Researcher: The binder covers an exposed β-strand of the organic hydroperoxide resistance protein from Bacillaceae, along with the acidic loop leading into it and parts of the nearby helices.

The target is MMEPVYSVTVNAKGGREGNVYTEEGPLNLDVTTPAILGGKGQLRTNYLELFGASIAACYQNAVQQAAGIDDHADETFADVAAQVDVLKDPERGGHRLSILLHVKFYGGRFNELLDQRVIDEASGLCPLIKALEGECDFSIRKY

The starting minibinder is RERLGDYLYDIYEKISYRGRVMYVLDVWDADGDLDYPDFTHYSRSRASAEEMIRNYPENEARWNR

Co-folded model of the target and the binder:
């Protein structure tokens, strides 16, 4: 069994209208469950937003690594938006996810060939994309 | 490459990092640069890839609003 190079534990309590936190870190958020999924749908963070945020952050960082940018970051060369869709699942019942990454490159530092190379390389650098590959519908578009 | 209206597309199989067969849909603007796709979709079934390309013109229009 390989030893992990990094570990974090995130806790959840209080059910659909509860809280997520780390014991010694800065994460501490009240959460809700969207009404379509059985919650109250309050104006609070929900777990789909947390999922989307983790994917967007991971991929955006991977894009910067692929572009060769040491991000101590006063400059952004790309923005990533992770759209998380909840769809009905006609084959298995219930709901399933579809993930769409919208990627926008800024400035004249990138041309189309470099943009696509960065996208291809970034998918290999983000552990979250590797975890999802072949498991759910997943798309990348440039805009 | 196949054609759907203003778009070209291809659906092919690929092996994921975990060794699973997955289906890849690449889409190009037919009047644009054809070296690299504008959109790529990964799924576990060819049916999902086929559904995505059928809906792509409407989806692309919506995304660009």
């Amino acid at each position: 069994m390989m030893e992990p190079v990094y570990s974090v534990t995130v806790n959840a309590k209080g059910g659909r209208e509860g809280n997520v936190y780390t014991e010694e870190g800065p994460l501490n958020l009240d959460v809700t469950t969207p009404a379509i999924l059985g919650g109250k749908g309050q104006l609070r963070t929900n777990y789909l937003e947390l999922f989307g945020a983790s994917i967007a952050a991971c991929y955006q960082n991977a894009v910067q690594q692929a572009a060769g940018i040491d991000d101590h970051a006063d400059e952004t060369f790309a923005d990533v938006a992770a759209q998380v869709d909840v769809l009905k699942d006609p084959e298995r019942g219930g709901h399933r996810l579809s993930i769409l990454l919208h990627v926008k490159f800024y400035g004249g530092r990138f041309n189309e060939l470099l943009d696509q190379r960065v996208i291809d390389e970034a998918s290999g650098l983000c552990p979250l994309i590797k975890a999802l590959e072949g498991e759910c519908d997943f798309s990348i578009r440039k805009y | 490459r196949e054609r759907l209206g203003d778009y070209l597309y291809d659906i092919y199989e690929k092996i994921s990092y975990r060794g699973r067969v997955m289906y890849v849909l690449d889409v190009w603007d037919a009047d644009g640069d054809l070296d690299y796709p504008d959109f790529t979709h990964y799924s576990r079934s060819r049916a999902s890839a086929e559904e995505m390309i059928r809906n792509y013109p409407e989806n692309e229009a919506r995304w660009n609003r």

How do they fit together?

Modeller: The structures and binding effects here are all computational predictions, with no experimental measurements behind them. The binder's fourth strand pairs with the target's, joining Asp38, Thr40 and Tyr42 by backbone hydrogen bonds to target Lys142, Ile140 and Phe138, respectively. Binder residues 16 to 22 meet the target loop around Glu133 and Glu135, while binder Trp63 rests on target Leu100, His102 and Arg141.

Researcher: The first step swaps binder Asp33 to Asn and Tyr42 to Phe. Is that a poorer binder than the start?

Modeller: No, it is predicted to be equivalent, so the start stays. In the loop, Asn33 replaces a like-charge encounter with target Glu112 by a hydrogen bond. Phe42 keeps both the backbone pairing and the packing against target Phe138, suggesting the tyrosine hydroxyl adds little.

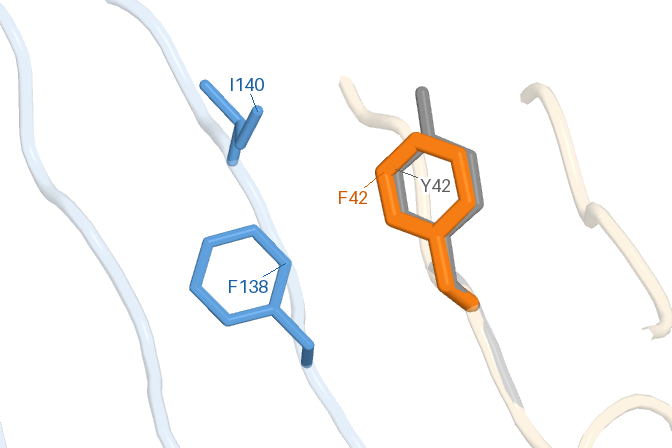
Binder Tyr42 to Phe beside target Phe138 and Ile140, with the old side chain gray, the new one orange and target residues blue. These views use one predicted model apiece and draw its polar contacts as dashes; some don't hold up in repeat predictions, and the text doesn't count them.

Researcher: Does Met22 to Lys, with Asp33 to Asn, make a stronger binder?

Modeller: No, a weaker one is predicted, and it has no reliable placement on the target. Met22, on the third strand, lay against target Glu133 and Gly134. Since Asn33 was tolerated before, lysine is the likelier cause, perhaps because that spot suits nonpolar packing despite the acid nearby.

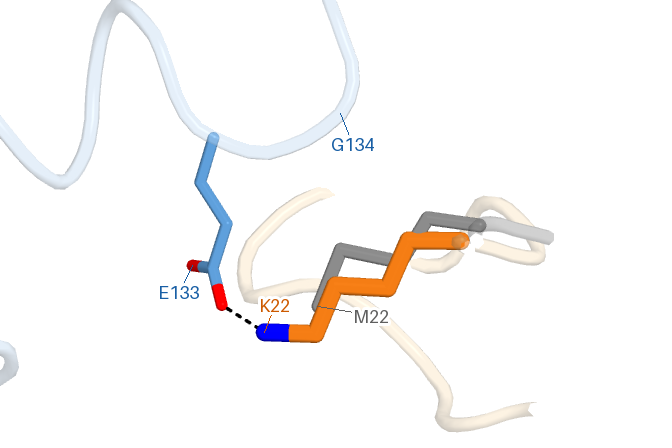
Met22 to Lys, with target Glu133 and Gly134.

Researcher: How does the variant with Pro37 to Leu and Phe39 to Trp bind?

Modeller: More weakly than the start, by prediction, with no dependable docking. Loop residue Pro37 only grazed the target, while Phe39, in the pairing strand, lay on target Ser139 and Arg141. Losing proline's rigidity or adding a bulkier ring could each be responsible.

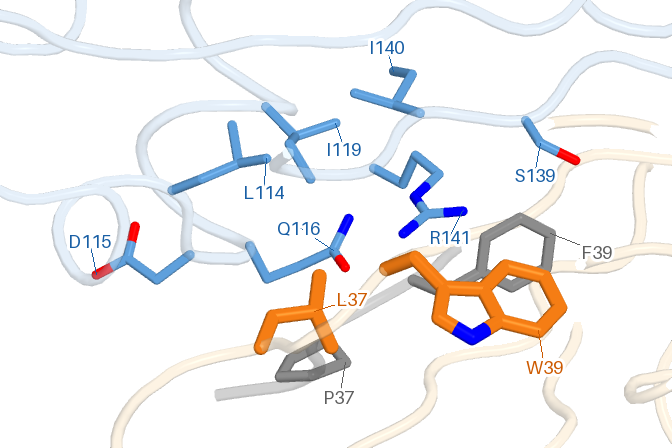
Pro37 to Leu and Phe39 to Trp, with target residues including Gln116, Ser139 and Arg141.

Researcher: Could Val21 to Leu, with Tyr42 to Phe, weaken the interaction?

Modeller: Unlikely; predicted binding stays similar, and neither swap is kept. Position 21, on the third strand, makes no lasting target contact with either side chain, and Phe42 again preserves the contacts with target Phe138.

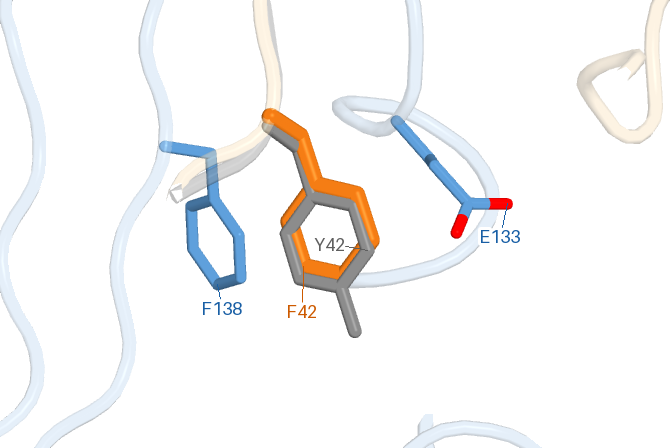
Tyr42 to Phe, with target Glu133 and Phe138.

Researcher: Would His41 to Arg and Met52 to Phe tighten or loosen the grip?

Modeller: They are predicted to loosen it, leaving the binder's position uncertain. His41, in the pairing strand, packed on target Asp137 and hydrogen-bonded to Ser139, which Met52 brushed from the binder's helix. Larger side chains may crowd that spot, though their effects can't be separated.

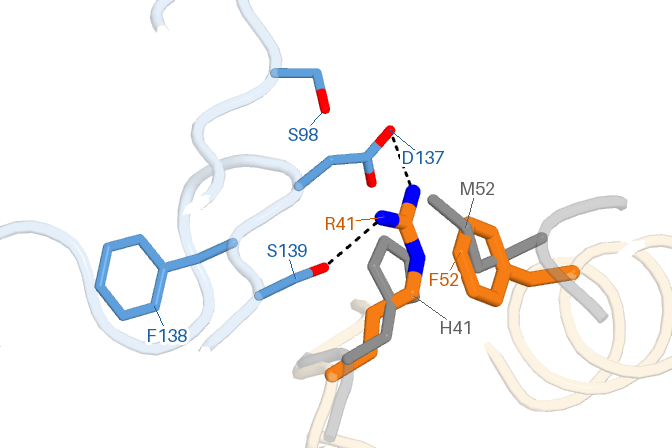
His41 to Arg and Met52 to Phe, with target Ser98, Asp137, Phe138 and Ser139.

Researcher: Is the variant with Arg18 to Tyr and Phe39 to Glu a poorer binder?

Modeller: No, it comes out equivalent in the predictions and isn't kept. Tyr18 gives up the arginine's salt bridge to target Glu135 and its hydrogen bond to the Ala131 backbone. Glu39 retains the packing and adds a hydrogen bond to target Ser139. Target Arg141 loses binder Asn64 but gains a salt bridge from binder Glu60, so gains and losses may cancel.

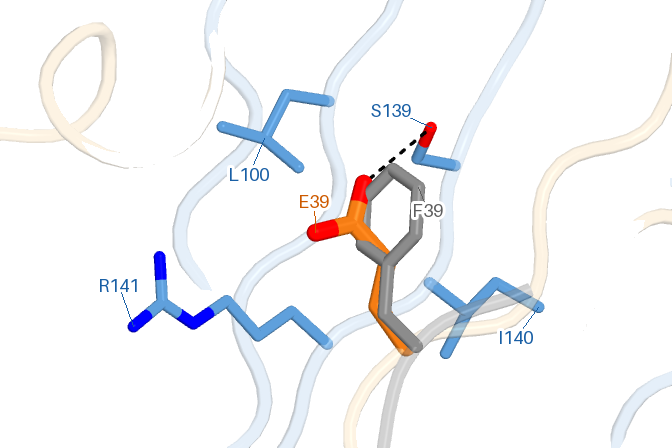
Phe39 to Glu, with target Leu100, Ser139, Ile140 and Arg141.

Researcher: Do Tyr36 to Lys and Asn64 to Tyr give a stronger binder?

Modeller: No, the prediction is weaker, without a trustworthy arrangement of the complex. Loop residue Tyr36 packed on target Leu113 and Gln116, and Asn64, at the end of the binder's helix, hydrogen-bonded to target Arg141. Either disturbance could matter.

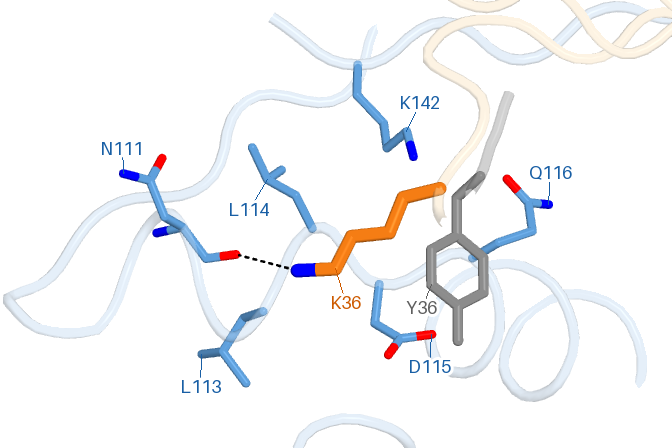
Tyr36 to Lys, with target residues including Leu113 and Gln116.

Researcher: Describe the binding with Tyr36 to Arg and Tyr42 to Ala.

Modeller: It is modelled to bind much as the start does, so the start remains. Arg36 shifts onto target Leu114 and Asp115. Ala42 loses the ring's packing on target Phe138 but keeps the backbone pairing, and binder Ser43 gains a hydrogen bond to target Asp137. Apparently neither ring is indispensable.

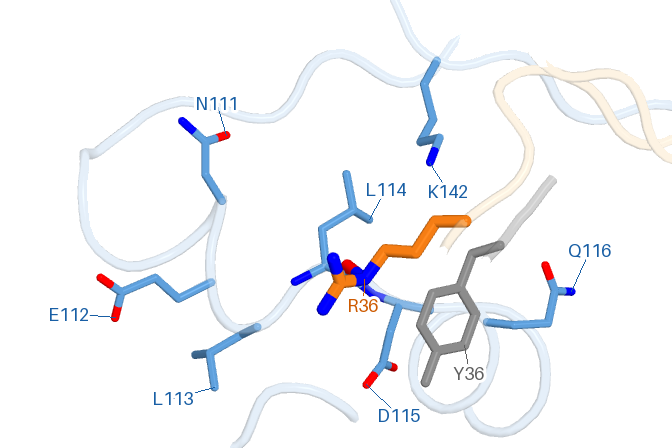
Tyr36 to Arg, with target residues including Leu113, Leu114, Asp115 and Gln116.

Researcher: Could Phe39 to Trp, with Glu60 to Thr, weaken the interaction?

Modeller: Yes, weaker binding is predicted, and no convincing complex forms. Glu60, in the helix, had no stable target contact. Both Trp39 variants fare worse while Glu39 was tolerated, which suggests limited room over target Ser139 and Arg141.

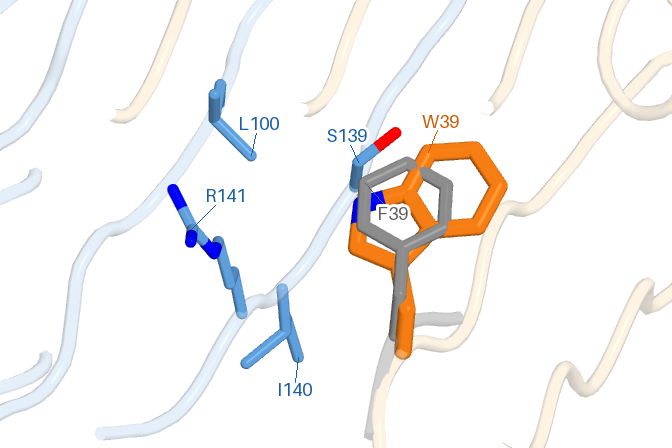
Phe39 to Trp, with target Leu100, Ser139, Ile140 and Arg141.

Researcher: Would Asp33 to Asn, with Ser45 to Arg, tighten or loosen the grip?

Modeller: Tighten it, by prediction; this becomes the best design so far and carries both swaps forward. Asn33 hydrogen-bonds to target Glu112. Loop residue Ser45 had no steady partner, whereas Arg45 reaches target Glu91 for a salt bridge, despite approaching the positive Arg96. Binder Ser43 also bonds to target Asp137. Asn33 brought no gain earlier, so Arg45 plausibly contributes, but it isn't tested alone.

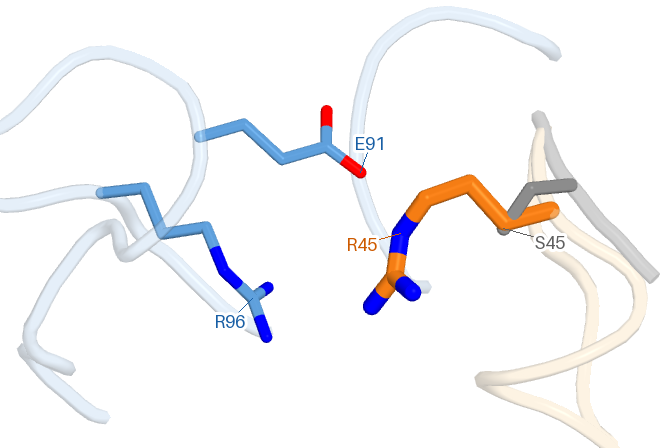
Ser45 to Arg, with target Glu91 and Arg96.

Researcher: Do Arg18 to Asn and Thr40 to Ser make a poorer binder than that one?

Modeller: No, a better one is predicted, and both swaps stay. In the preceding design Arg18 only skimmed the target, whereas the shorter Asn18 hydrogen-bonds to the backbone of target Lys130 and Glu133. Ser40 preserves the pairing with target Ile140, and binder Arg20 gains packing on target Glu135. A snugger loop is a plausible explanation, though the credit can't be divided.

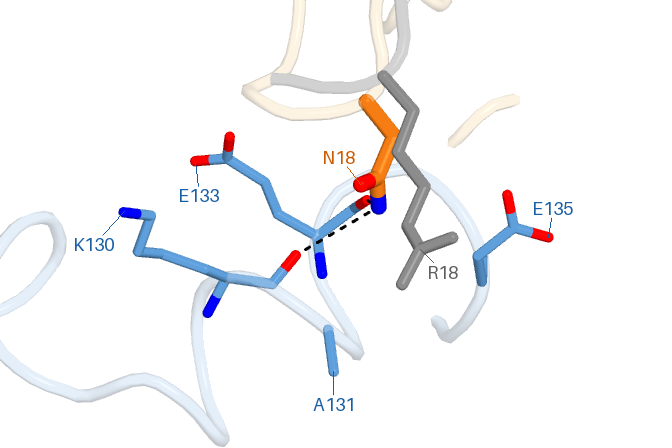
Arg18 to Asn, with target Lys130, Ala131, Glu133 and Glu135.

Researcher: Is the variant with Asp38 to Glu and Tyr42 to Asp stronger than the best design so far?

Modeller: No, it is predicted to be far weaker. Both positions keep their backbone bonds, but Asp42 loses the packing on target Phe138 and puts a negative charge near target Glu133. Since alanine was tolerated there, the charge looks more costly than the missing ring.

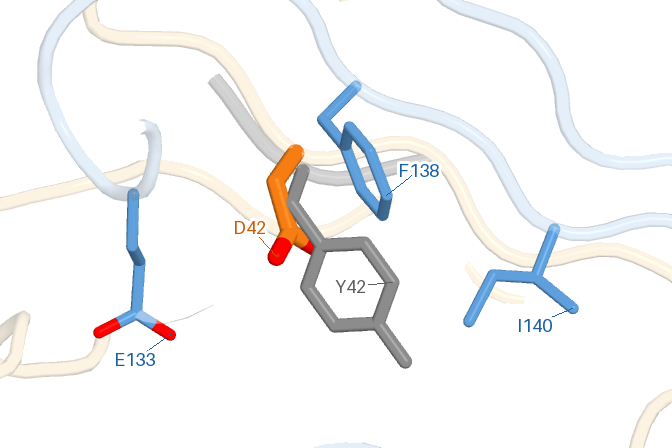
Tyr42 to Asp, with target Glu133, Phe138 and Ile140.

Researcher: How does binding compare with Ala30 to Val and Glu60 to Leu?

Modeller: It is computed to be tighter, making this the best design so far. Loop position 30 has no lasting target contact before or after, and Leu60 only brushes target Arg141. Binder Pro37 gains a backbone hydrogen bond to target Lys142, but these small changes don't clearly explain the improvement.

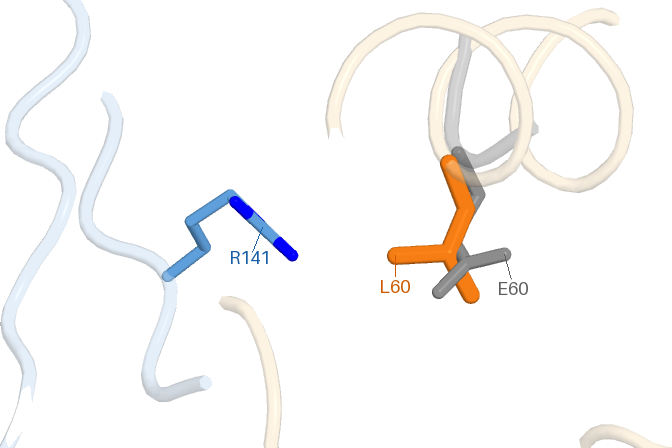
Glu60 to Leu, with target Arg141.

Researcher: Could Arg20 to Tyr and Tyr42 to Arg weaken the interaction?

Modeller: Yes, the predicted weakening is large. On the third strand, Tyr20 trades a salt bridge with target Glu135 for a hydrogen bond. Arg42 forms a salt bridge with target Glu133 but loses the packing on Phe138, and binder Pro37 loses its backbone bond. Either swap may be responsible; a new salt bridge evidently guarantees nothing.

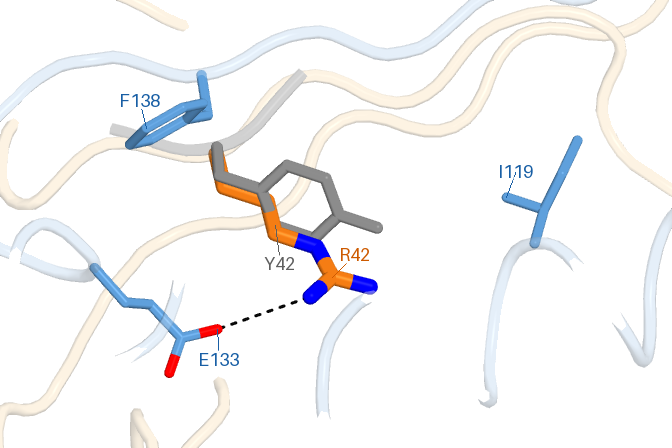
Tyr42 to Arg, with target Ile119, Glu133 and Phe138.

Researcher: Would Tyr36 to Val and Glu51 to Arg tighten or loosen the grip?

Modeller: Neither, the predictions suggest, so they aren't kept. Val36 packs on target Asp115 where tyrosine met Gln116, and binder Asp38 gains a salt bridge with target Lys142. Arg51, in the helix, finds no steady partner. Position 36 again seems accommodating.

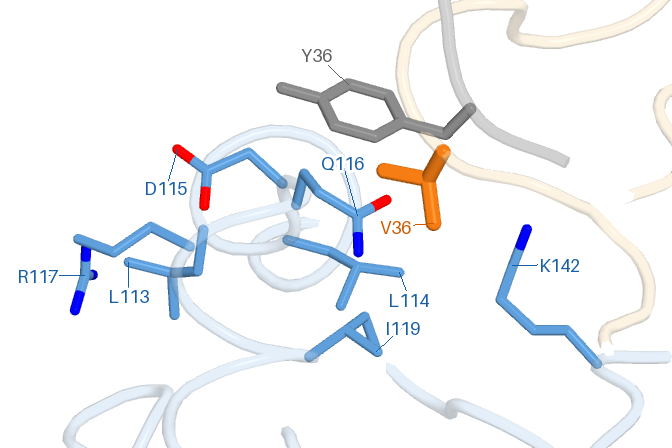
Tyr36 to Val, with target residues including Asp115, Gln116 and Lys142.

Researcher: Do Ile15 to Glu and Glu51 to Arg make a poorer binder?

Modeller: No, predicted binding is equivalent, and the best design so far stands. Position 15, on the second strand, makes no regular target contact either way. Arg51 now approaches the like-charged target Arg96, with no evident net cost.

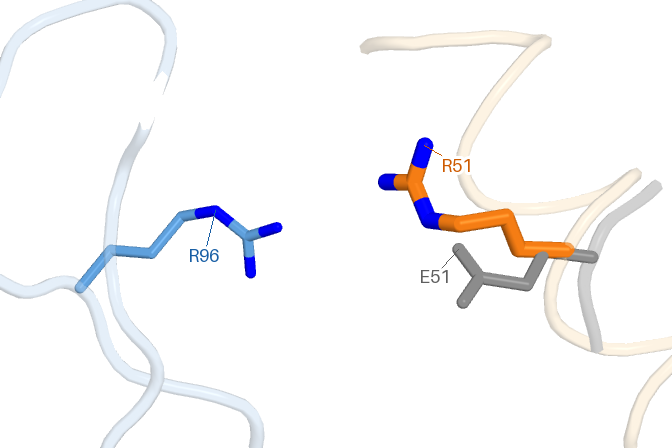
Glu51 to Arg, with target Arg96.

Researcher: Is the variant with Tyr17 to Ile and Tyr42 to Glu a stronger binder?

Modeller: No, it is expected to be weaker. Tyr17 hydrogen-bonded to target Gly124 and Glu133 and packed on Lys130 and Glu133; Ile17 keeps only the Glu133 packing. Neighbouring binder residues Ser16 and Asn18 lose contacts with Glu133 too. Glu42 loses the packing on target Phe138, so both sites may contribute.

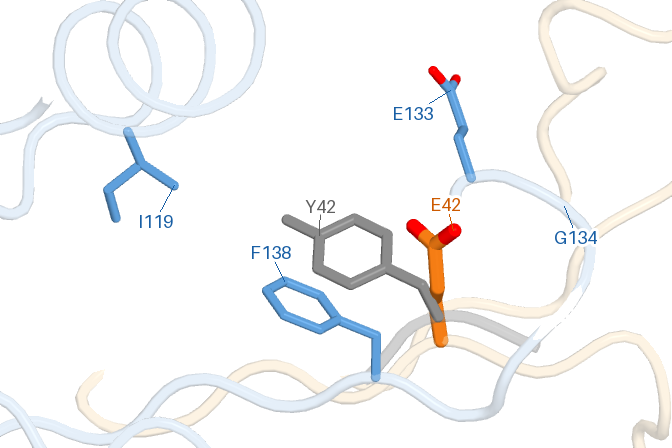
Tyr42 to Glu, with target Ile119, Glu133, Gly134 and Phe138.

Researcher: Describe the binding with Ser48 to Glu and Asn64 to Asp.

Modeller: It is predicted to be much weaker than for the best design so far. Ser48, in the helix, hydrogen-bonded to target Asp137; Glu48 instead sets one acid against another, and binder Ser43 loses its bond there too. That probably outweighs Asp64's new salt bridge with target Arg141.

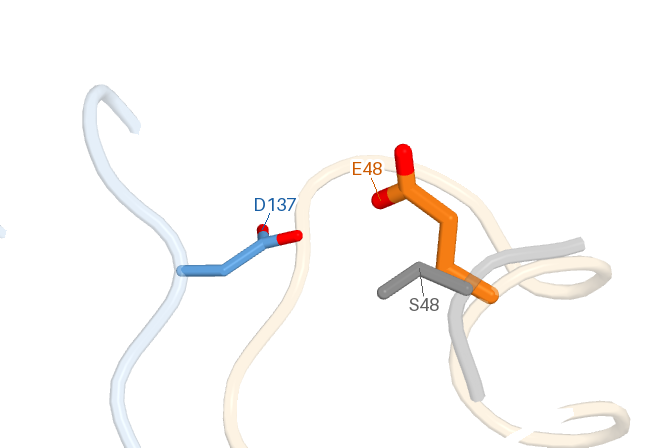
Ser48 to Glu, with target Asp137.

Researcher: Could Ser48 to Glu, with Ala61 to Glu, weaken the interaction?

Modeller: Yes, greatly, according to the prediction. Helix position 61 has no steady target contact either way, while Glu48 again faces target Asp137 and the bond from binder Ser43 disappears. Two large losses sharing this swap point to repulsion at Asp137.

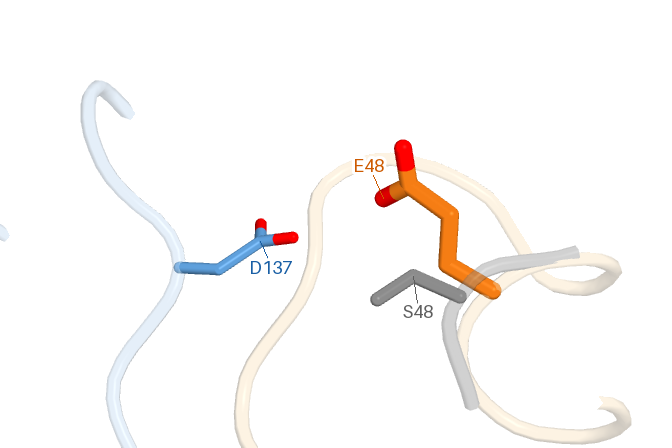
Ser48 to Glu, from the variant with Ala61 to Glu, beside target Asp137.

Researcher: Which design is best overall?

Modeller: The one combining Arg18 to Asn, Ala30 to Val, Asp33 to Asn, Thr40 to Ser, Ser45 to Arg and Glu60 to Leu. It is predicted to bind far better than the start, with a confidently modelled interface.

Its sequence is RERLGDYLYDIYEKISYNGRVMYVLDVWDVDGNLDYPDFSHYSRRRASAEEMIRNYPENLARWNR

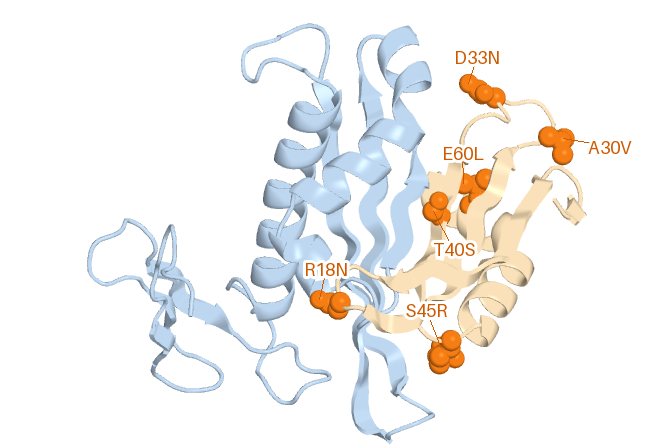
The final complex, with the target pale blue, the binder pale orange and side chains that differ from the start as orange spheres.

Researcher: What does this target want from a binder?

Modeller: The predictions favor a strand that pairs through binder positions 38, 40 and 42 with target Lys142, Ile140 and Phe138. Position 42 does best uncharged: Tyr, Phe and Ala are tolerated, while every variant with Asp, Glu or Arg there fares worse. Position 39 accepts Phe or Glu, but apparently not the bulkier Trp.

Around target Asp137, they favor His41, the small hydrogen-bond donors Ser43 and Ser48, and Arg45, which forms its salt bridge with Asp137 in the final model. An acid at 48 is the clearest thing to avoid.

At the target's acidic loop, the favored design uses Tyr17 and Asn18 to bond to the backbone, Arg20 to pair with Glu135, and nonpolar Met22 to pack on Glu133. Binder Trp63 and Asn64 hold the other end, around target Arg141. Because the swaps came in pairs, these preferences for individual positions remain inferences.